Changing an antibody Fv against RimM

Target, the PRC barrel domain-containing ribosome maturation factor RimM from unclassified Lachnospiraceae: MIGMHVFTEDGTEFGTLRDVLETGANDVYIIDTTDGKEVLVPAIKQCILNVDIEEQKMTIHLLEGLV

Starting antibody Fv: VH: QVQLPESGPRLVKPSETLSLTCSVSGESISSGRGLWTWIRQHPGKGLEWIGNIFFIGIANYSPSLKTRLTISIDTSKNQFYLRLNSATAADTAVYYCARDPLISKTFPDPYNYIDVWGQGTTVTVSS VL: DIVMTQSPLSLPVTPGEPASISCRSSQSLVSSYGNIKLDWYLQKPGQSPQLLIYLASNRASGVPDRFSGSGSGTYFTLKISRVEAEDVGVYYCMQDVSAPFTFGQGTKVEIK

This is the structural model for those sequences.
């Protein structure tokens, strides 16, 4: 999963998955954004809409306040 | 340095709501770098994890408390909260707020742990 | 829920001697990424708990090297190579592989 291309649900490229933190409840995905920032996204169904292993793509919903 | 003082009423009557505030200083909750955690310690007993909350309001709860429990967060006040409805004598405990810093280190060693604890506040549920 | 069982529950020690505390879990603490999600905390008298060991064997910042952790799967050990007076308090193991996160009952270490 590390290195996946991350897109928002409208198809816009958001960034690349850098790392996964195992919290024991929900994981936290650390994403390096295309504009050089870091965003931490909880790995819950509300946020992670699709993971395509073959295409190495992840589609996310950015909850209000996350960015 | 990060500090996590707890505050709220020290005496709660049975069936009423136990409400506590953790005021975070030395770090901004809005940084996204924390899982903000409540843990309690019963008299003469060990520690019990209550739950945590991510800064955008995503919370995880202990199943044994989930039906009575709300954890919430206010990034503008740099505070997070514990609300436990229908209190009983079994809820008498020292309540701690705590931080998991969500530290990412170089792959493969990303990990998390509770590194900062508040001083604790004793809440007694009694008539 | 994963049950964490500590032994002994009370450990009187003489300063300068070694001490050992065990912790057993009802299920494996190895995460899907291969990490051993077992931590050790010390609660000194009148204080809040403080982290000693994370991921079974790593010392937290500022923790003396007389503390060491080890273990596999479901059985874990905390060792103090030479106990000092400041090491008294209650030691807790905790798992964070799966919520709800659970603690052992605690081991009270005191000077005899």
């Amino acid at each position: 999963m590390i290195g996946m291309h991350v897109f928002t649900e409208d198809g816009t490229e958001f960034g690349t998955l850098r790392d996964v933190l195992e919290t024991g409840a929900n994981d936290v995905y650390i994403i390096d954004t295309t504009d050089g920032k870091e965003v931490l996204v909880p790995a819950i169904k509300q946020c992670i809409l699709n993971v395509d292993i073959e295409e190495q793509k992840m589609t996310i919903h950015l909850l209000e306040g996350l960015v | 340095q990060v500090q996590l003082p707890e505050s709220g009423p020290r005496l709660v009557k049975p069936s009423e709501t136990l409400s506590l505030t953790c005021s975070v200083s030395g770090e901004s909750i809005s940084s996204g770098r924390g899982l903000w955690t409540w843990i309690r310690q019963h008299p003469g007993k060990g520690l019990e994890w209550i739950g945590n909350i991510f800064f955008i309001g995503i919370a995880n709860y202990s199943p044994s408390l989930k039906t009575r429990l709300t954890i919430s967060i206010d990034t503008s006040k740099n505070q997070f909260y514990l609300r436990l409805n229908s209190a009983t004598a079994a809820d008498t405990a020292v309540y701690y707020c705590a931080r998991d810093p969500l530290i990412s280190k170089t792959f493969p060693d990303p990990y998390n742990y509770i590194d900062v604890w508040g001083q604790g506040t004793t809440v007694t549920v009694s008539s | 829920d994963i049950v964490m069982t500590q032994s002994p529950l009370s450990l009187p020690v003489t300063p300068g001697e070694p001490a050992s505390i065990s912790c057993r879990s009802s299920q494996s603490l190895v995460s899907s990424y291969g990490n051993i999600k077992l931590d050790w905390y010390l609660q000194k008298p009148g204080q809040s708990p403080q982290l000693l060991i994370y991921l079974a064997s790593n010392r937290a910042s500022g923790v003396p090297d007389r503390f060491s952790g080890s273990g596999s799967g479901t059985y874990f050990t905390l060792k103090i190579s030479r106990v000092e007076a400041e090491d008294v308090g209650v030691y807790y193991c905790m798992q964070d592989v799966s919520a709800p996160f659970t603690f052992g009952q605690g081991t009270k270490v005191e000077i005899k």

The site spans the target's strand from Arg18 to Leu21, the loop from Glu22 to Asn26, neighbouring strands bearing Ile30, Asp32, Glu38, Leu40 and Pro42, and the tail around Leu66. It mixes acidic side chains with nonpolar patches. All structures and outcomes here are model predictions, not laboratory findings.

Antibody residues are marked HC (heavy chain) or LC (light chain) and numbered sequentially along each chain; unmarked residues are the target's. Each variant is made from, and compared with, the parent sequence, meaning the best design so far.

1. Compare the HC Ile58Val variant with the parent sequence: which is predicted to bind more tightly? Result: neither; they look equivalent. In CDR-H2, both side chains rest against target Ile44. Valine is one carbon shorter but still branched and nonpolar, which seems enough for this contact. The parent sequence stays.

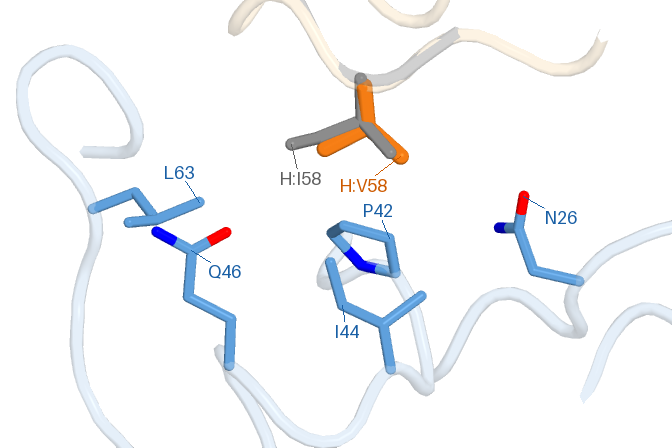
HC Ile58Val near target Pro42 and Ile44, with the old side chain gray, the new one orange and target residues blue. Each close-up shows one of several predicted models, with close polar atoms joined by dashes; the description keeps to bonds found in a majority of the models.

2. Should HC Gly32Arg with HC Tyr111Arg be prioritized when choosing binders to make? Result: there is no particular reason to; predicted binding is unchanged. In CDR-H1, the glycine only grazes target Leu40, whereas arginine lies against Val67 and hydrogen bonds to the backbone of Gly65 and Val67. In CDR-H3, the tyrosine brushes Leu21 and its replacement finds no stable partner. Bonds to a chain end, which is often mobile, may be worth little. Neither change is kept.

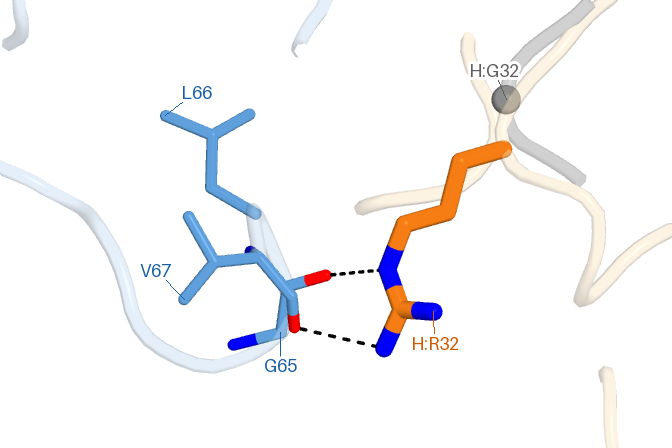
HC Gly32Arg beside target Gly65, Leu66 and Val67.

3. What happens to binding when the antibody carries HC Ile58Val and HC Ser104Pro? Result: predicted binding improves. HC Val58 keeps the contact with target Ile44. In CDR-H3, serine only skims Arg18, Leu21 and Ile30, while proline settles against Ile30 and Glu38. Since the valine alone makes no difference in variant 1, proline is the likely cause: its ring offers nonpolar surface and may steady the loop. Both changes enter the parent sequence.

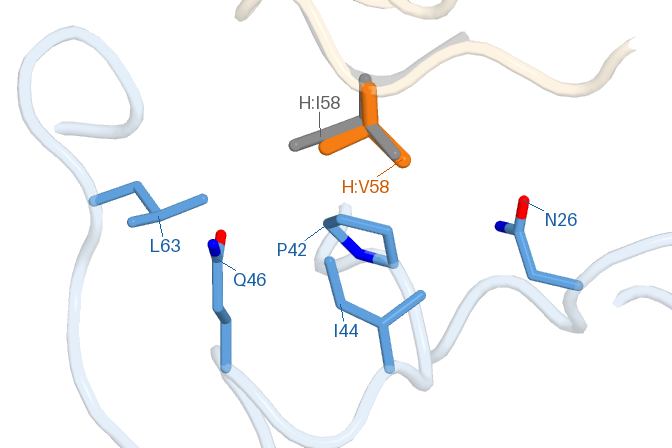
HC Ile58Val with target Asn26, Pro42 and Ile44.

4. Can LC Lys37Ile be regarded as beneficial for engaging the target? Result: no, it is predicted to be detrimental. This CDR-L1 lysine donates a hydrogen bond to the backbone of target Glu22. Isoleucine has no side-chain donor and makes no lasting contact, so the position appears to need a long, polar reach. The lysine stays.

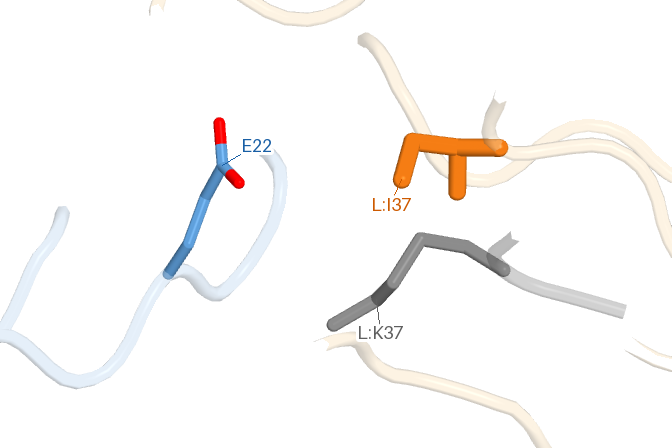
LC Lys37Ile next to target Glu22.

5. Which should bind more tightly, the LC Tyr33Arg variant or the parent sequence? Result: the variant, according to the prediction. The CDR-L1 tyrosine lies against target Val20 and Glu22. Arginine still leans on Glu22 and has a backbone hydrogen bond to it, while adding a salt bridge with Asp19 and a hydrogen bond to the Val20 backbone. Elsewhere, HC Pro110 picks up Ile30 and HC Asn112 picks up Leu21. A long, positive side chain seems well matched to this acidic stretch. The change is carried forward.

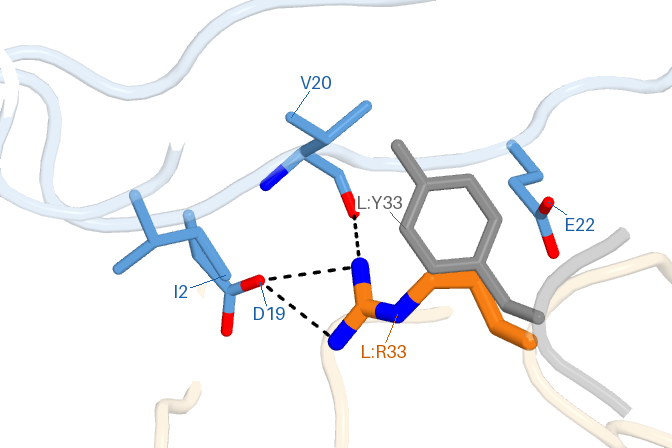
LC Tyr33Arg with target Asp19, Val20 and Glu22.

6. Does the pair HC Ile103Val and HC Thr106Arg deserve priority? Result: yes; computed binding rises. Both sit in CDR-H3. HC 103 hardly reaches target Leu21 with either side chain. At HC 106, threonine has no regular partner, but arginine forms a salt bridge with Asp32 and lies along target Arg18. The bridge plausibly outweighs the repulsion between the two arginines, although neither change is tried alone. Both join the parent sequence.

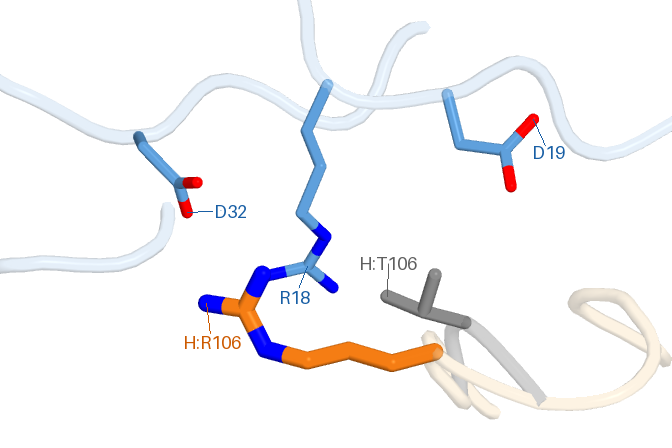
HC Thr106Arg among target Arg18, Asp19 and Asp32.

7. How does binding respond to HC Phe55His with LC Ser98Gln? Result: it is predicted to stay level. The CDR-H2 phenylalanine covers target Gly65 and Leu66, which the smaller, more polar histidine only brushes. HC Ile56 gains contact with Gly65, perhaps compensating, while HC Leu102 loses Val28. In CDR-L3, serine and glutamine alike just graze Gly24. Neither change is adopted.

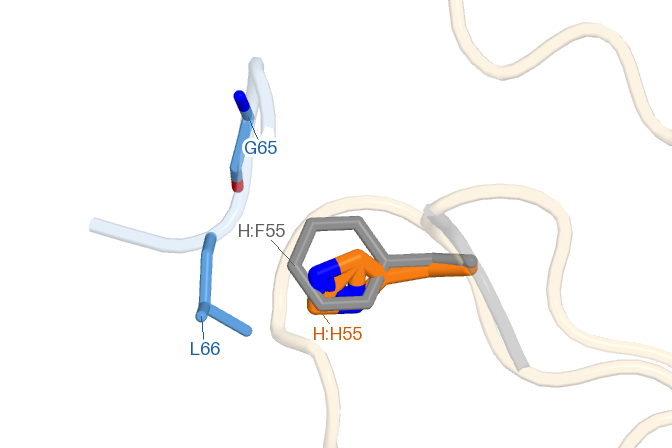
HC Phe55His beside target Gly65 and Leu66.

8. Are HC Leu35Gly and HC Phe55Leu together beneficial? Result: no, they are strongly detrimental to predicted binding. The CDR-H1 leucine presses on target Thr23, and glycine has no side chain to take its place. HC Leu55 retains Leu66 but trades Gly65 for Val41 and Pro42. The rest of CDR-H2 shifts: HC Phe54 leaves Pro42 for Thr23, HC Ile56 loses Pro42 and Leu63, and HC Val58 gains Asn26 and Pro42. The loop may be sliding toward the gap left by the leucine, but the two changes cannot be separated. Both are dropped.

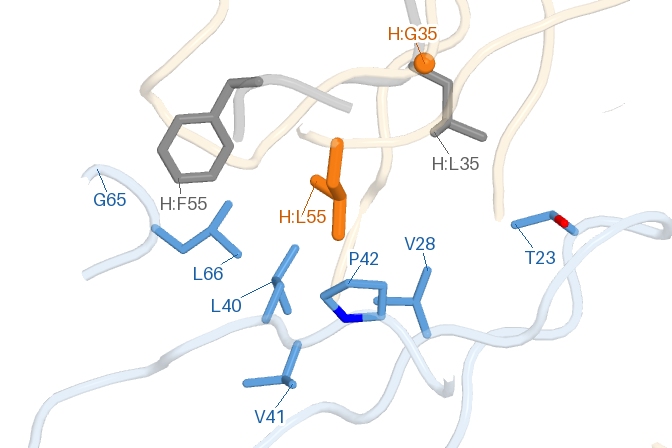
HC Leu35Gly and HC Phe55Leu with target Thr23, Val41, Pro42, Gly65 and Leu66.

9. Set the variant carrying HC Arg106Thr and LC Arg33Tyr against the parent sequence: which is expected to bind more tightly? Result: the parent sequence, by a wide margin. These reversions remove the salt bridges to target Asp32 and Asp19, along with the hydrogen bond to the Val20 backbone. The threonine sits idle, and the tyrosine simply rests on Val20 and Glu22. HC Arg33 and HC Pro104 also lose contact with Leu40. The loss fits variants 5 and 6, and both arginines remain.

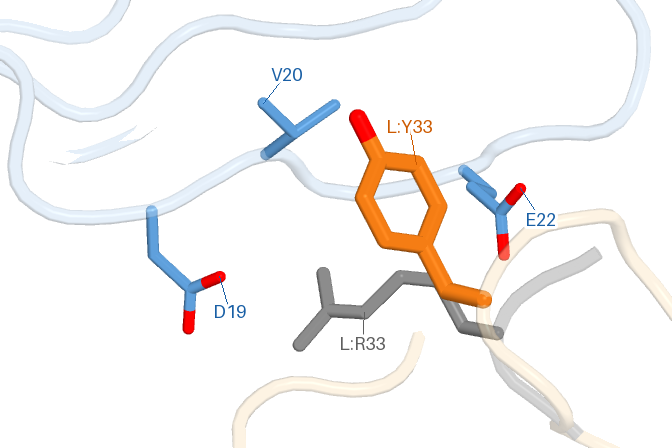
LC Arg33Tyr facing target Asp19, Val20 and Glu22.

10. Should HC Asn112Tyr with LC Phe101Tyr be prioritized? Result: no; modelled binding falls. The CDR-H3 asparagine touches target Leu21, but the bulkier tyrosine holds no contact. In CDR-L3, tyrosine preserves the phenylalanine's contact with Gly24 and also reaches Thr23, hydrogen bonding to its backbone. Farther off, HC Arg33 loses Leu40 and its bond to the Glu38 backbone, and HC Pro104 loses its backbone bond to Arg18. The added bulk may disturb the overall fit. The parent sequence stays.

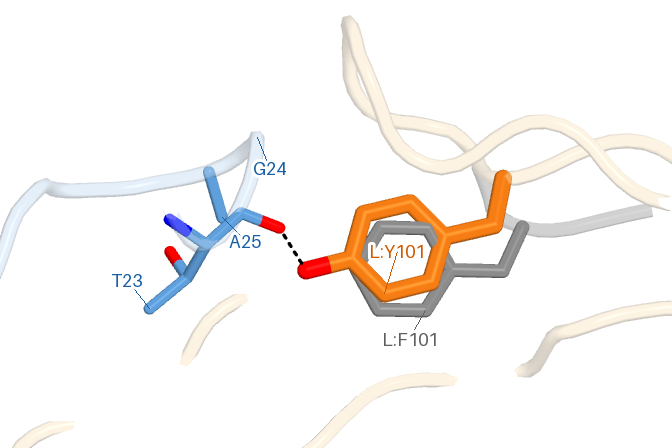
LC Phe101Tyr against target Thr23, Gly24 and Ala25.

11. What do HC Gly32Arg and LC Ser32Gly do to binding? Result: it is predicted to deteriorate. Unlike in variant 2, the arginine finds no steady partner. The CDR-L1 serine hydrogen bonds to target Glu22, while glycine can do so only through its backbone. HC Phe55 also loses Gly65. The missing hydroxyl or a looser CDR-L1 could explain the decline, though the arginine may contribute. Neither change is kept.

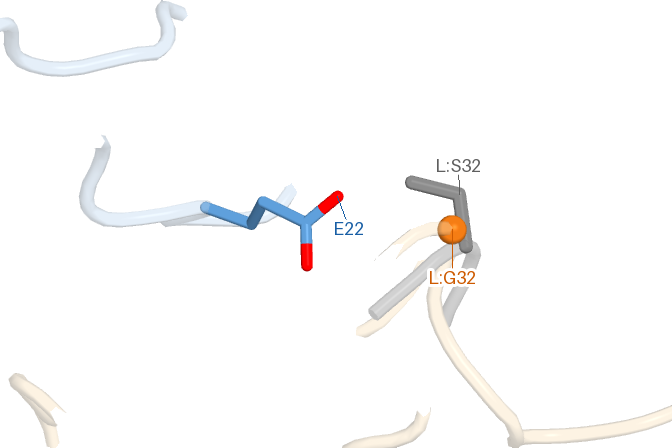
LC Ser32Gly beside target Glu22.

12. Can LC Phe101Trp be counted as beneficial? Result: no, the prediction is that it harms binding. Tryptophan gives up the phenylalanine's contact with target Gly24 to lie against Thr23 and hydrogen bond to its backbone. HC Leu102 loses Val28, and LC Arg33 loses its backbone bond to Glu22. As in variant 10, a larger ring gains a hydrogen bond while contacts elsewhere disappear, which suggests limited room beside this loop. The phenylalanine stays.

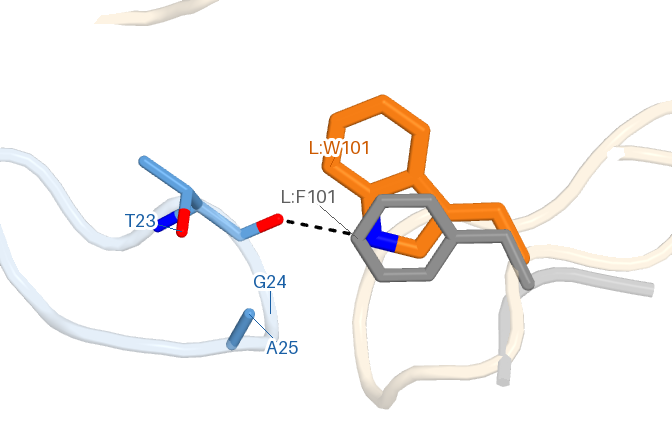
LC Phe101Trp against target Thr23, Gly24 and Ala25.

13. Between the parent sequence and a variant with LC Asp96Tyr and LC Val97Ile, which has the tighter predicted binding? Result: the parent sequence. Before and after, these CDR-L3 residues barely reach the target, LC 96 near Thr23 and Gly24 and LC 97 near Gly24. Their own contacts do not explain the decline. HC Arg33 and HC Pro104 lose Leu40, and the former also loses its bond to the Glu38 backbone, so the effect may be indirect. Both changes are discarded.

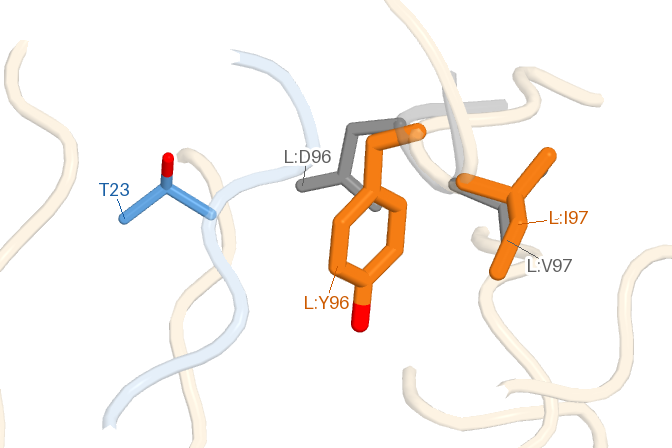
LC Asp96Tyr and LC Val97Ile near target Thr23.

14. Is LC Arg33Ser a change to prioritize? Result: no; expected binding falls. Serine keeps the backbone hydrogen bond to target Glu22 and adds another to that residue, but loses the Asp19 salt bridge and the bond to the Val20 backbone. With tyrosine also behind arginine here, length and positive charge together seem to be what counts. The arginine is retained.

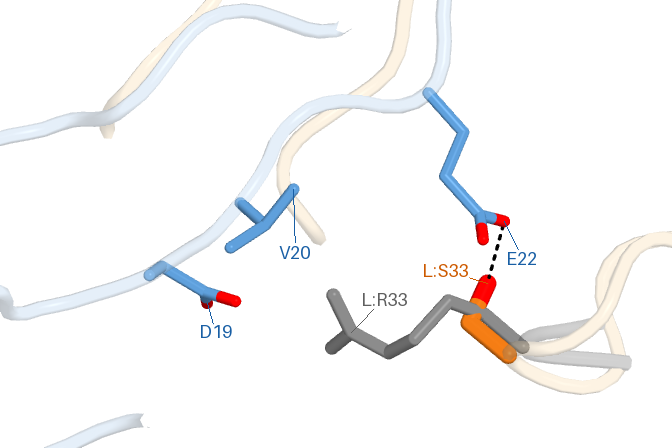
LC Arg33Ser with target Asp19, Val20 and Glu22.

15. What happens to binding with HC Leu35Ser and LC Phe101Val? Result: predicted binding deteriorates sharply. The leucine and phenylalanine contact target Thr23 and Gly24 respectively, and neither smaller replacement stays in touch with the target. HC Phe54 gains Asn26 and Val28, and LC Asp96 gains Thr23, apparently without making up the loss. Both variants that shrink HC Leu35 fare much worse, though each carries a second change. The parent sequence stays.

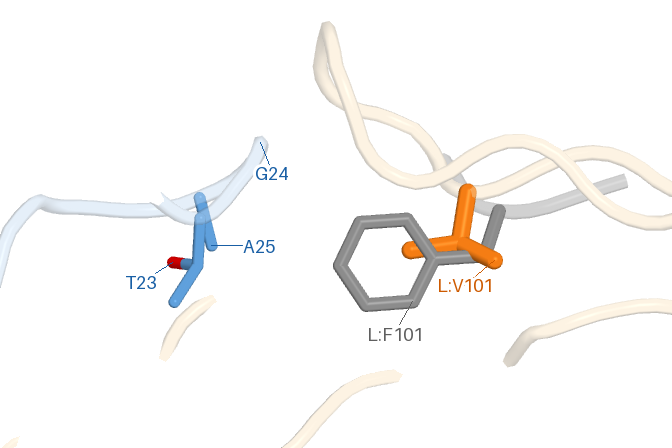
LC Phe101Val near target Thr23, Gly24 and Ala25.

16. Can HC Arg33Tyr with LC Ser98Gln be regarded as beneficial? Result: yes, the pair is predicted to help. The CDR-H1 arginine forms a salt bridge with target Glu38, bonds to its backbone and touches Leu40. Tyrosine gives up the bridge but hydrogen bonds to Glu38 and lies against both residues. HC Val58 gains Pro42, while HC Pro104 loses Leu40. The glutamine only grazes Gly24, as in variant 7, so tyrosine is the likelier contributor, though it is not tried alone. Its ring and hydroxyl may suit a spot where an acid adjoins a leucine. Both changes are kept.

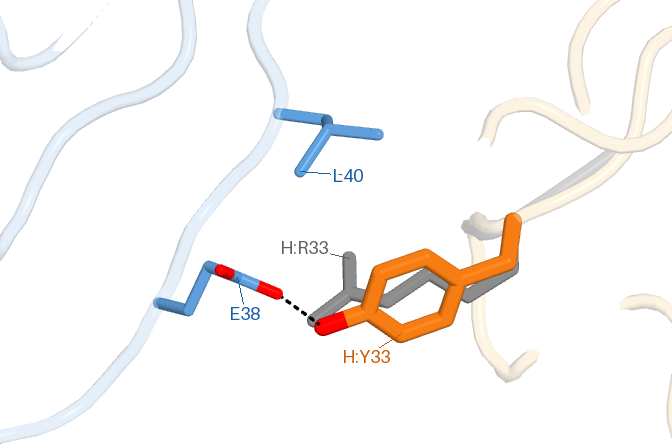
HC Arg33Tyr with target Glu38 and Leu40.

Variant 16 is the best design overall. It carries HC Arg33Tyr, Ile58Val, Ile103Val, Ser104Pro and Thr106Arg, with LC Tyr33Arg and Ser98Gln. Its predicted binding is far better than that of the starting Fv, and its interface is modelled with confidence.

Final sequence: VH: QVQLPESGPRLVKPSETLSLTCSVSGESISSGYGLWTWIRQHPGKGLEWIGNIFFIGVANYSPSLKTRLTISIDTSKNQFYLRLNSATAADTAVYYCARDPLVPKRFPDPYNYIDVWGQGTTVTVSS VL: DIVMTQSPLSLPVTPGEPASISCRSSQSLVSSRGNIKLDWYLQKPGQSPQLLIYLASNRASGVPDRFSGSGSGTYFTLKISRVEAEDVGVYYCMQDVQAPFTFGQGTKVEIK

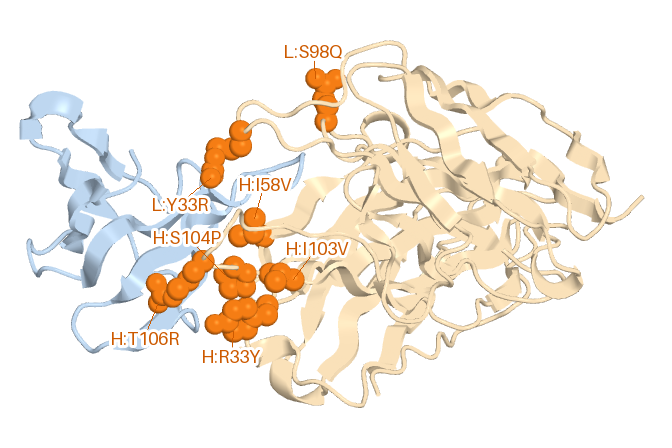
The whole final complex, with the target pale blue, the antibody pale orange and side chains that differ from the start as orange spheres.

For this target, the predictions favor long, positive side chains at LC 33 and probably HC 106, reaching Asp19 and Asp32. They favor hydrogen-bond donors around Glu22, supplied by LC Lys37 and the serines at LC 31 and 32. Not every acid needs a salt bridge: the best design meets Glu38 and Leu40 with a tyrosine at HC 33.

They also favor close nonpolar fits, with HC Leu35 on Thr23, LC Phe101 on Gly24 and HC Pro104 on Ile30. HC Phe54, Ile56 and Leu102 cover the surface formed by Leu21, Leu40, Pro42, Leu63 and Leu66, while HC 58 accepts either isoleucine or valine. On these predictions, avoid removing the CDR-L1 donors, shrinking HC Leu35, making LC Phe101 larger or smaller, or adding bulk at HC 112 and LC 96 and 97, bearing in mind that several of these warnings rest on paired changes.